# Side-chain swaps in a nanobody against a DUF4440 domain-containing protein

The starting design was a 121-residue nanobody that sat against a largely helical surface of a DUF4440 domain-containing protein, using its framework and all three CDR loops. All structures and binding outcomes here were computed, and none was measured.

Target sequence: MDITAEHEVHHLHDKLQAWFRADVGADALDDLMAHFCADFSMVGIAGRRLDRNAVQALFAGGHGARPGLQISIEAVQAVDALSPLAVLRYREGHSLDGGRPTWRESLAVLRQEQGRWRWLALHEVPMA

Starting nanobody: EVQLVESGGGLVKPGGSLRLSCAASGFTFSDLAMAWFRQAPGKEREFVSAITIGGITFYVDSVKGRFTISRDNAKNSLYLQMNSLRAEDTAVYYCAAIDLLRRRGPFPKYWGQGTLVTVSS

Here is the predicted structure of the unmutated complex.
């Protein structure tokens, strides 16, 4: 089944939720990292640049660290798409145990590699 | 003030062993996941190994089976036992503390100064 870039945004975040909740075992790290291009980088809401190695360390260290985590993805919109690239915007909300969510607006660049969409770049900005 | 101080680096022949230590102070060590990174001359810093607050360990494929990460929360210390060392393991090794829960942007929060490991025949 082909997965659209918009579906990939949802798919990755479902996996991230399961990962941080420890709904999946620690052996799932390689599957999670396969979503990212070898040259992936991001800027998180703290304004710091992270390369793929730093992100891998954060996922590895964070397995099961947020047991009540809920991630909501909203308003996924293609800004532009020219194969093999897609540029998307979306909103991402995090809540713990049903508490008040915190939101961020994201701009993501995905690249199609070997028949799947992988993440090339991500910038997040906290919402006021 | 927060400090992460690595030690245990040095010169070793291929096939040899070294044990790296990282002494932490200035924060609650048991509240953070810990990691080792390394940077070879002319290369980007790369992930080596991590250990969660619950003691689950992760390794990059190139060191799996040869390196063992551990932590001692009573001593505020992180360790990396490195066995069967190879020339490609030559790098400055850095200790890092990871914060995923207390900030809106997850990142390695604290870094040590590094300790040099040289594997040479």
């Amino acid at each position: 089944m082909d997965i659209t870039a918009e579906h990939e945004v949802h798919h990755l975040h479902d996996k991230l939720q399961a990962w941080f909740r420890a709904d999946v075992g620690a052996d799932a790290l390689d599957d999670l990292m396969a979503h990212f291009c070898a040259d992936f980088s991001m800027v998180g809401i703290a304004g710091r640049r992270l390369d793929r190695n730093a992100v891998q360390a954060l996922f590895a260290g964070g397995h099961g660290a947020r047991p009540g985590l809920q991630i909501s993805i909203e308003a996924v919109q293609a800004v532009d798409a020219l194969s093999p690239l897609a540029v998307l915007r979306y909103r991402e909300g995090h809540s713990l145990d049903g508490g008040r969510p915190t939101w961020r607006e994201s701009l993501a660049v995905l690249r199609q590699e070997q028949g799947r969409w992988r993440w090339l770049a991500l910038h997040e900005v906290p919402m006021a | 003030e927060v400090q992460l101080v690595e030690s245990g680096g040095g010169l070793v022949k291929p096939g040899g062993s070294l044990r790296l230590s990282c002494a932490a102070s200035g924060f609650t060590f048991s509240d953070l996941a810990m990691a080792w990174f390394r940077q070879a001359p002319g290369k980007e810093r790369e992930f080596v190994s991590a250990i969660t607050i619950g003691g689950i360990t992760f390794y990059v494929d190139s060191v799996k089976g040869r390196f063992t990460i551990s932590r001692d929360n009573a001593k505020n210390s992180l360790y990396l036992q490195m066995n069967s060392l190879r020339a490609e393991d030559t790098a400055v090794y850095y200790c890092a503390a990871i914060d995923l829960l207390r900030r809106r942007g997850p990142f390695p929060k604290y870094w040590g100064q590094g300790t040099l490991v040289t594997v040479s025949s």

Numbering is sequential along each chain. The binder's framework residues F37 and F47 and its CDR3 residue I98 gathered around target A57. Binder A33 and T52 covered target G61, while binder F58 lay among target W19, A26, L29, A60 and H63. Each step altered the template, meaning the best design so far.

Step 1. F58L/I98L/L100P, spanning CDR2 and CDR3, was predicted to be damaging. The variant could not be placed reliably, so its contacts were unknown. It lacked the aromatic ring beside target W19, had a differently branched side chain at binder position 98 and carried a restrictive proline, any of which could have been responsible.

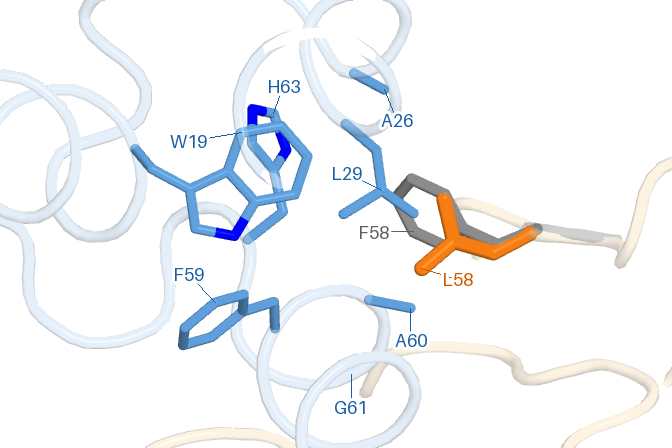
F58L laid onto the earlier pose near target W19, L29 and H63, with the old side chain gray, the new one orange and target residues blue. In every panel, a dashed line is a polar contact in that particular model; the description keeps to bonds found in a majority of the models.

Step 2. Predicted affinity was far higher with L100F/R102S/R104E in CDR3, which became the template. Where leucine had grazed target G61 and G62, phenylalanine packed against them and target F20, L58 and A65. Binder E104 met target A46, S102 made no lasting contact, and binder A50 reached target A60. No single swap could be credited.

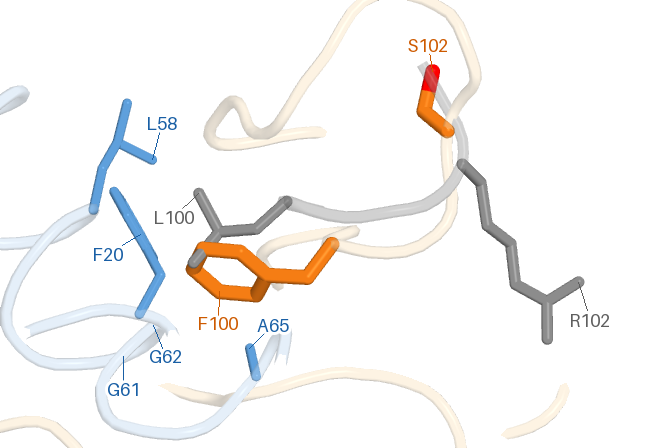
L100F and R102S with target F20, L58, G61, G62 and A65.

Step 3. The calculation strongly disfavored I98S. Isoleucine had rested on target A57 and L58, and with serine no dependable binding arrangement emerged. A small polar group probably could not cover this nonpolar patch of helix.

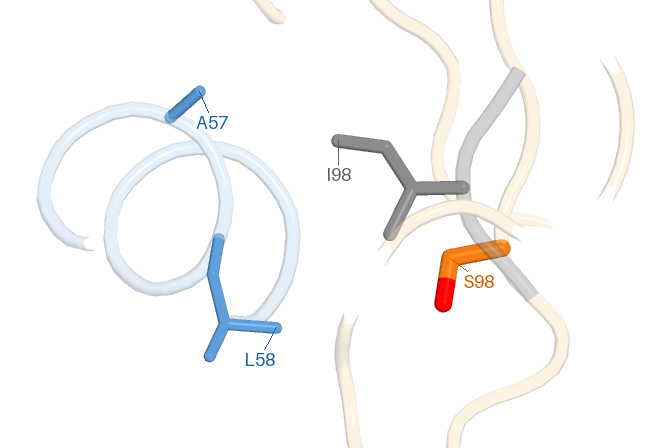
I98S beside target A57 and L58.

Step 4. A33H, in CDR1, was computed to be highly unfavorable. Alanine had lain against target G61, whereas the variant's placement was uncertain. Glycine lets a partner approach the backbone closely, which probably left no room for a histidine ring.

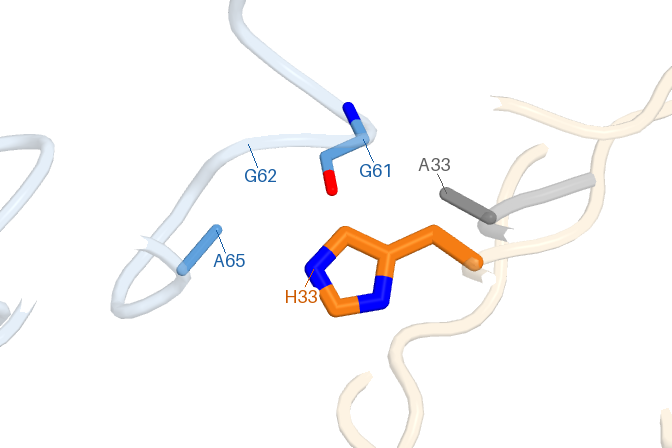
A33H near target G61, G62 and A65.

Step 5. F100V was predicted to be advantageous and was carried forward. Valine kept the contacts with target G61, G62 and A65 but gave up F20 and L58, which binder P106 now covered. The smaller side chain may have let the loop settle more comfortably.

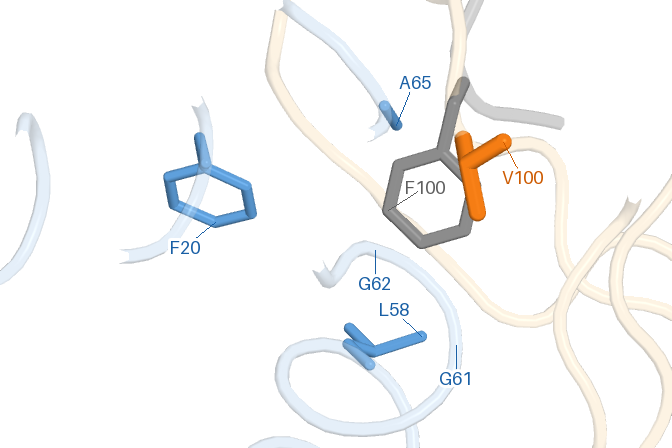
F100V with target F20, L58, G61, G62 and A65.

Step 6. The predicted effect of V100Y was strongly negative. Tyrosine reached target F20 and L58 and hydrogen-bonded to the backbone of target L58 and G62, but binder P106 lost its hold on F20 and L58. The ring apparently made its contacts at the expense of better packing by the loop.

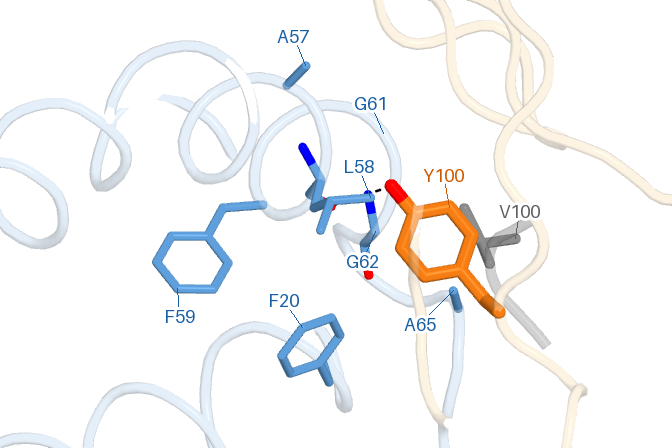
V100Y among target F20, L58, G61, G62 and A65.

Step 7. E104I was predicted to be tolerated, with no clear gain, so the template kept glutamate. Both side chains lay on target I45 and A46, suggesting that charge mattered little here. Binder F47 also gained a backbone hydrogen bond to target N53.

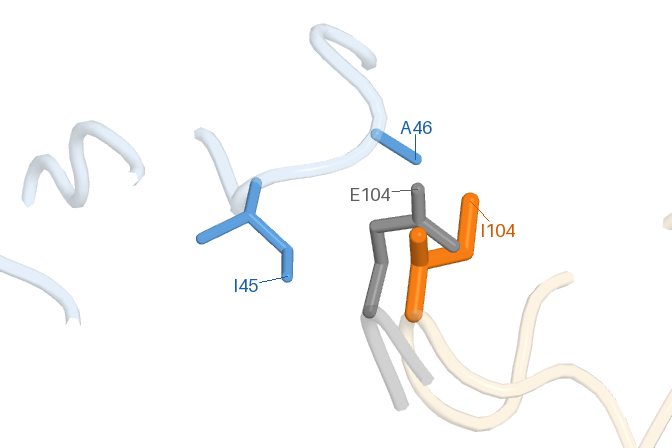
E104I beside target I45 and A46.

Step 8. With V100K, predicted affinity was much lower. Valine had fitted against target G61, G62 and A65, but the lysine variant found no convincing position. A long, charged side chain presumably suited these small, uncharged residues poorly.

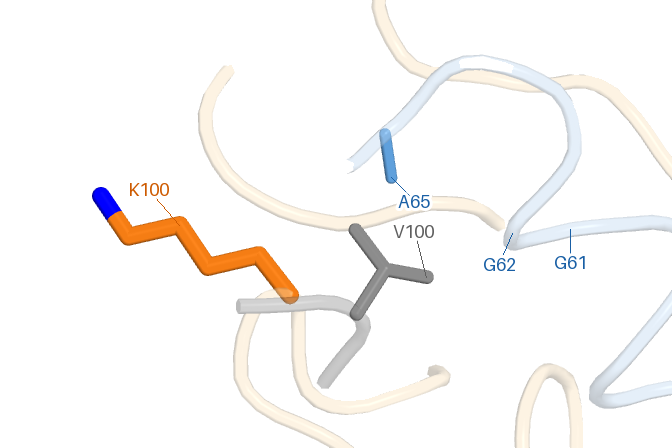
V100K laid onto the earlier pose near target G61, G62 and A65.

Step 9. F107W, in CDR3, was computed to be unfavorable. Tryptophan retained the packing on target R48 and added L50, while binder I98 lost contact with target A57. The extra bulk may have disturbed the fit against the helix.

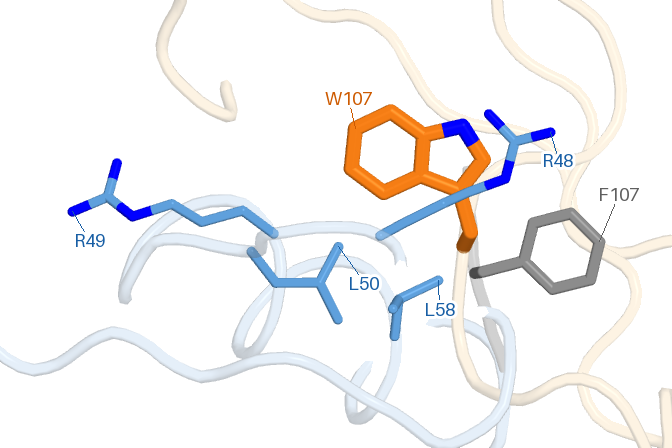
F107W with target R48, R49, L50 and L58.

Step 10. I98A was predicted to be severely damaging. Isoleucine's packing on target A57 and L58 gave way to an unreliable complex. Since alanine and serine both fared badly, missing volume seemed a better explanation than polarity alone.

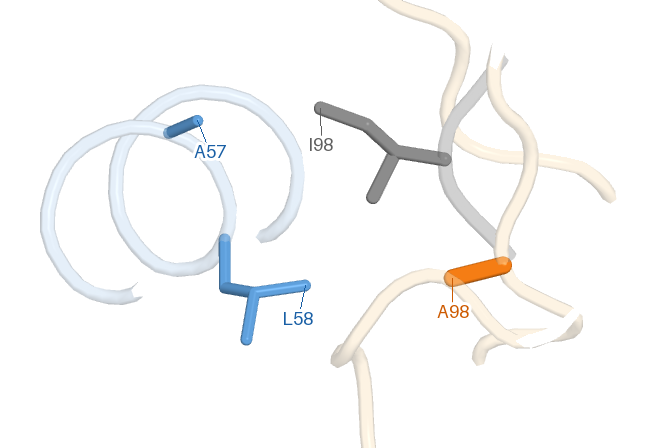
I98A beside target A57 and L58.

Step 11. V100D was heavily disfavored by the calculation, and no trustworthy contacts could be assigned. Covering target G61, G62 and A65 as valine had done would probably strip water from the carboxylate without adequate compensation. Neither charge had suited this position.

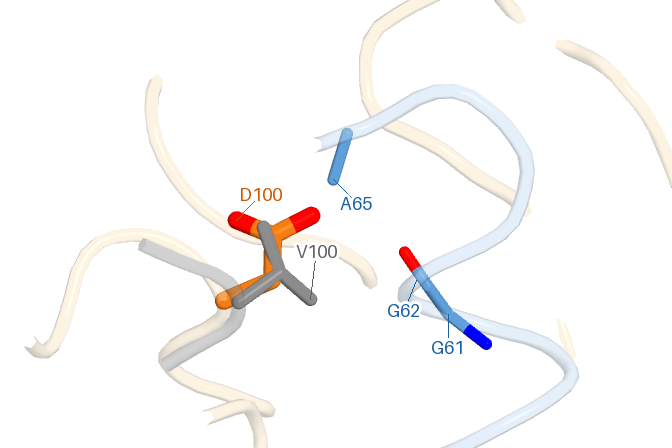
V100D near target G61, G62 and A65.

Step 12. G105D, in CDR3, had a positive predicted effect and entered the template. Glycine had made no persistent contact, whereas aspartate formed a salt bridge with target R104, which plausibly outweighed repulsion from nearby target E124. Binder F47 added a backbone hydrogen bond to target N53.

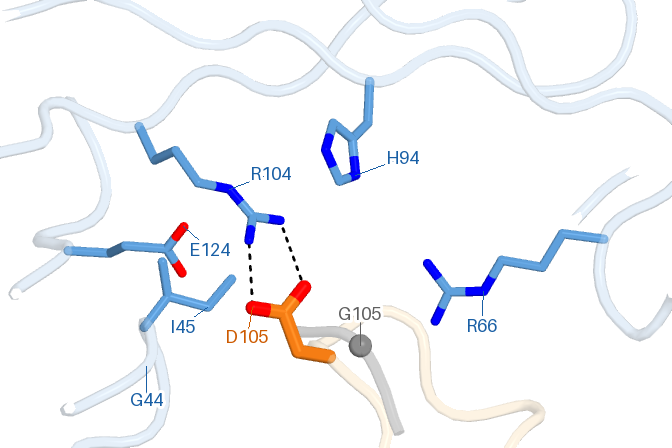
G105D with target I45, R66, H94, R104 and E124.

Step 13. F58Y/R103M/F107W was computed to be very unfavorable. Binder Y58 lacked phenylalanine's contact with target H63, and binder D105 lost its salt bridge. Methionine packed on target R66 and H94, where arginine had only brushed R66, and tryptophan spread onto target L50, A54 and L58. Only F107W had been tested alone, so the roles of the other swaps remained unclear.

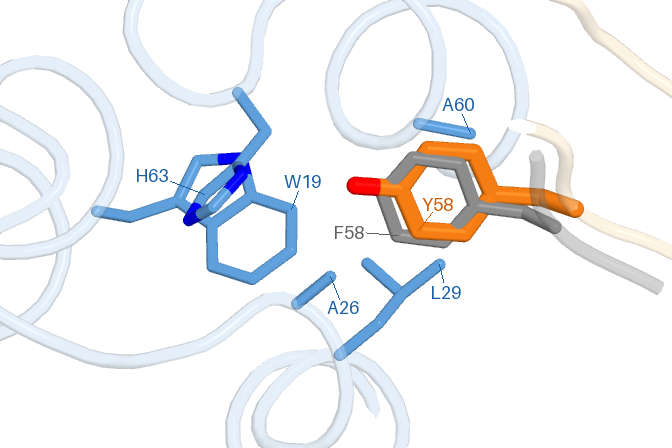
F58Y among target W19, A26, L29, A60 and H63.

Step 14. Predicted affinity was far lower for V100L/S102G/E104R. Leucine kept target A65 but lost G62. The backbone hydrogen bonds that binder S102 and E104 by now made with target R66 disappeared, and the new arginine only skimmed target I45 and A46. CDR3 seemed to have loosened, though the swaps' effects could not be separated.

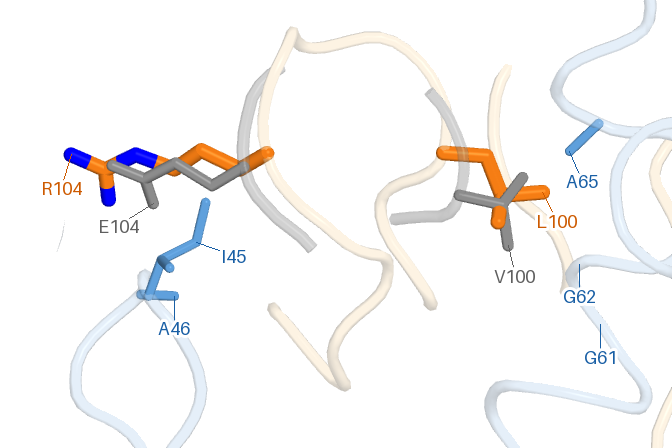
E104R and V100L with target I45, A46, G61, G62 and A65.

Step 15. The calculation strongly favored F107G, which joined the template. Phenylalanine had leaned on target R48, which glycine scarcely reached. Binder F47 and L101 gained packing on target A60 and A65, respectively, and binder V100 made a backbone hydrogen bond to target R66. Binder D105 left both target R104 and E124, and binder P108 left target L58. Less bulk or a freer backbone probably let the loop reseat, consistent with the penalty for tryptophan.

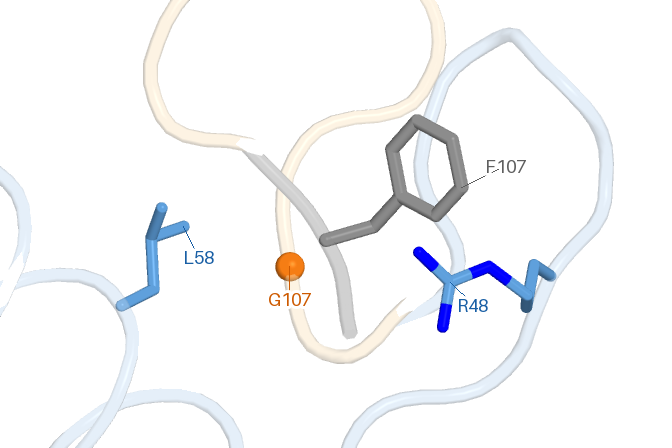
F107G near target R48 and L58.

Step 16. I56V, in CDR2, was computed to be neutral and was not retained. Either side chain only brushed target A26, as expected at the rim of an interface. Binder E44 no longer lay near the like-charged target D51, without evident benefit.

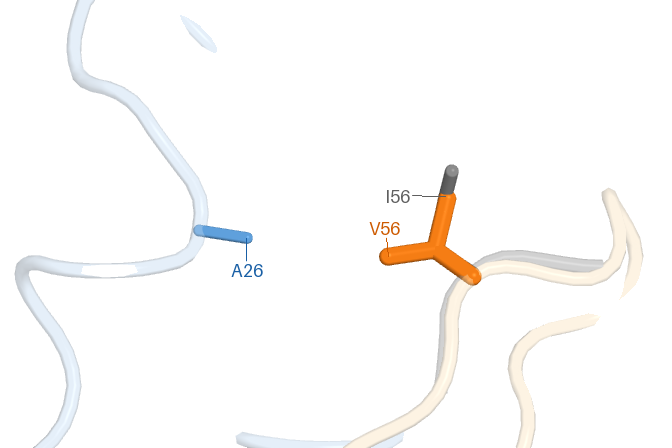
I56V beside target A26.

Step 17. For I98Y, the predicted effect was negative. Tyrosine hydrogen-bonded to the backbone of target A57 and packed on A57 and G61, but left target L58. Binder R45 and R103 lost their hydrogen bonds to target N53 and H94, and binder F47 lost target A60. The larger ring probably shifted the surrounding interface.

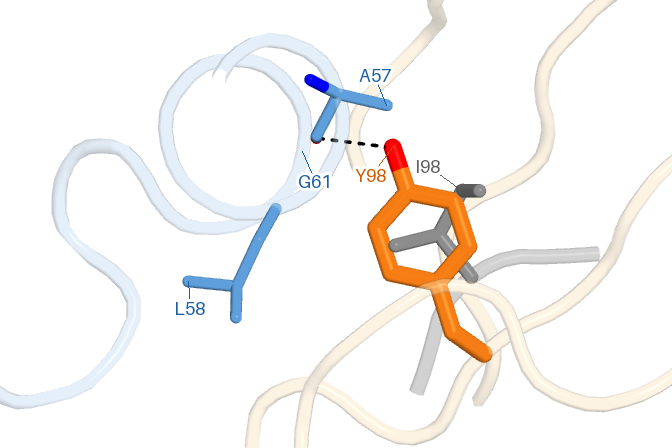
I98Y with target A57, L58 and G61.

The best design was the template from step 15. It carried L100V/R102S/R104E/G105D/F107G, and its predicted affinity was far higher than that of the start.

Final nanobody: EVQLVESGGGLVKPGGSLRLSCAASGFTFSDLAMAWFRQAPGKEREFVSAITIGGITFYVDSVKGRFTISRDNAKNSLYLQMNSLRAEDTAVYYCAAIDVLSREDPGPKYWGQGTLVTVSS

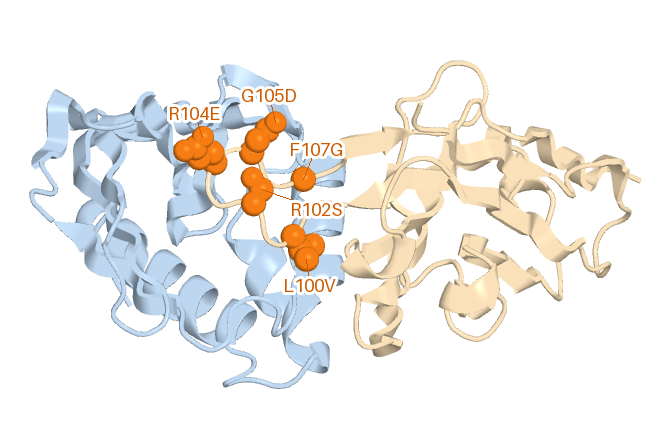
The final complex, with the target pale blue, the binder pale orange and side chains that differ from the start as orange spheres.

Overall, the predictions favored close nonpolar packing along the target surface from N53 to A65. In the binder, that meant isoleucine at 98, compact valine at 100 and alanine rather than histidine at 33. The binder's aromatic F37, F47 and F58 also carried the modelled interface, although none was varied alone.

The favored CDR3 had glycine at 107 and aspartate at 105, which in the final model formed a salt bridge with target R48. Backbone hydrogen bonds tied binder V100 and S102 to target R66, and binder P106 and P108 to target R48. Binder position 104 accepted glutamate or isoleucine, and 56 accepted isoleucine or valine. The predictions argued against charge at 100, small side chains at 98 and aromatic rings at 98, 100 or 107, even where a ring made new contacts of its own.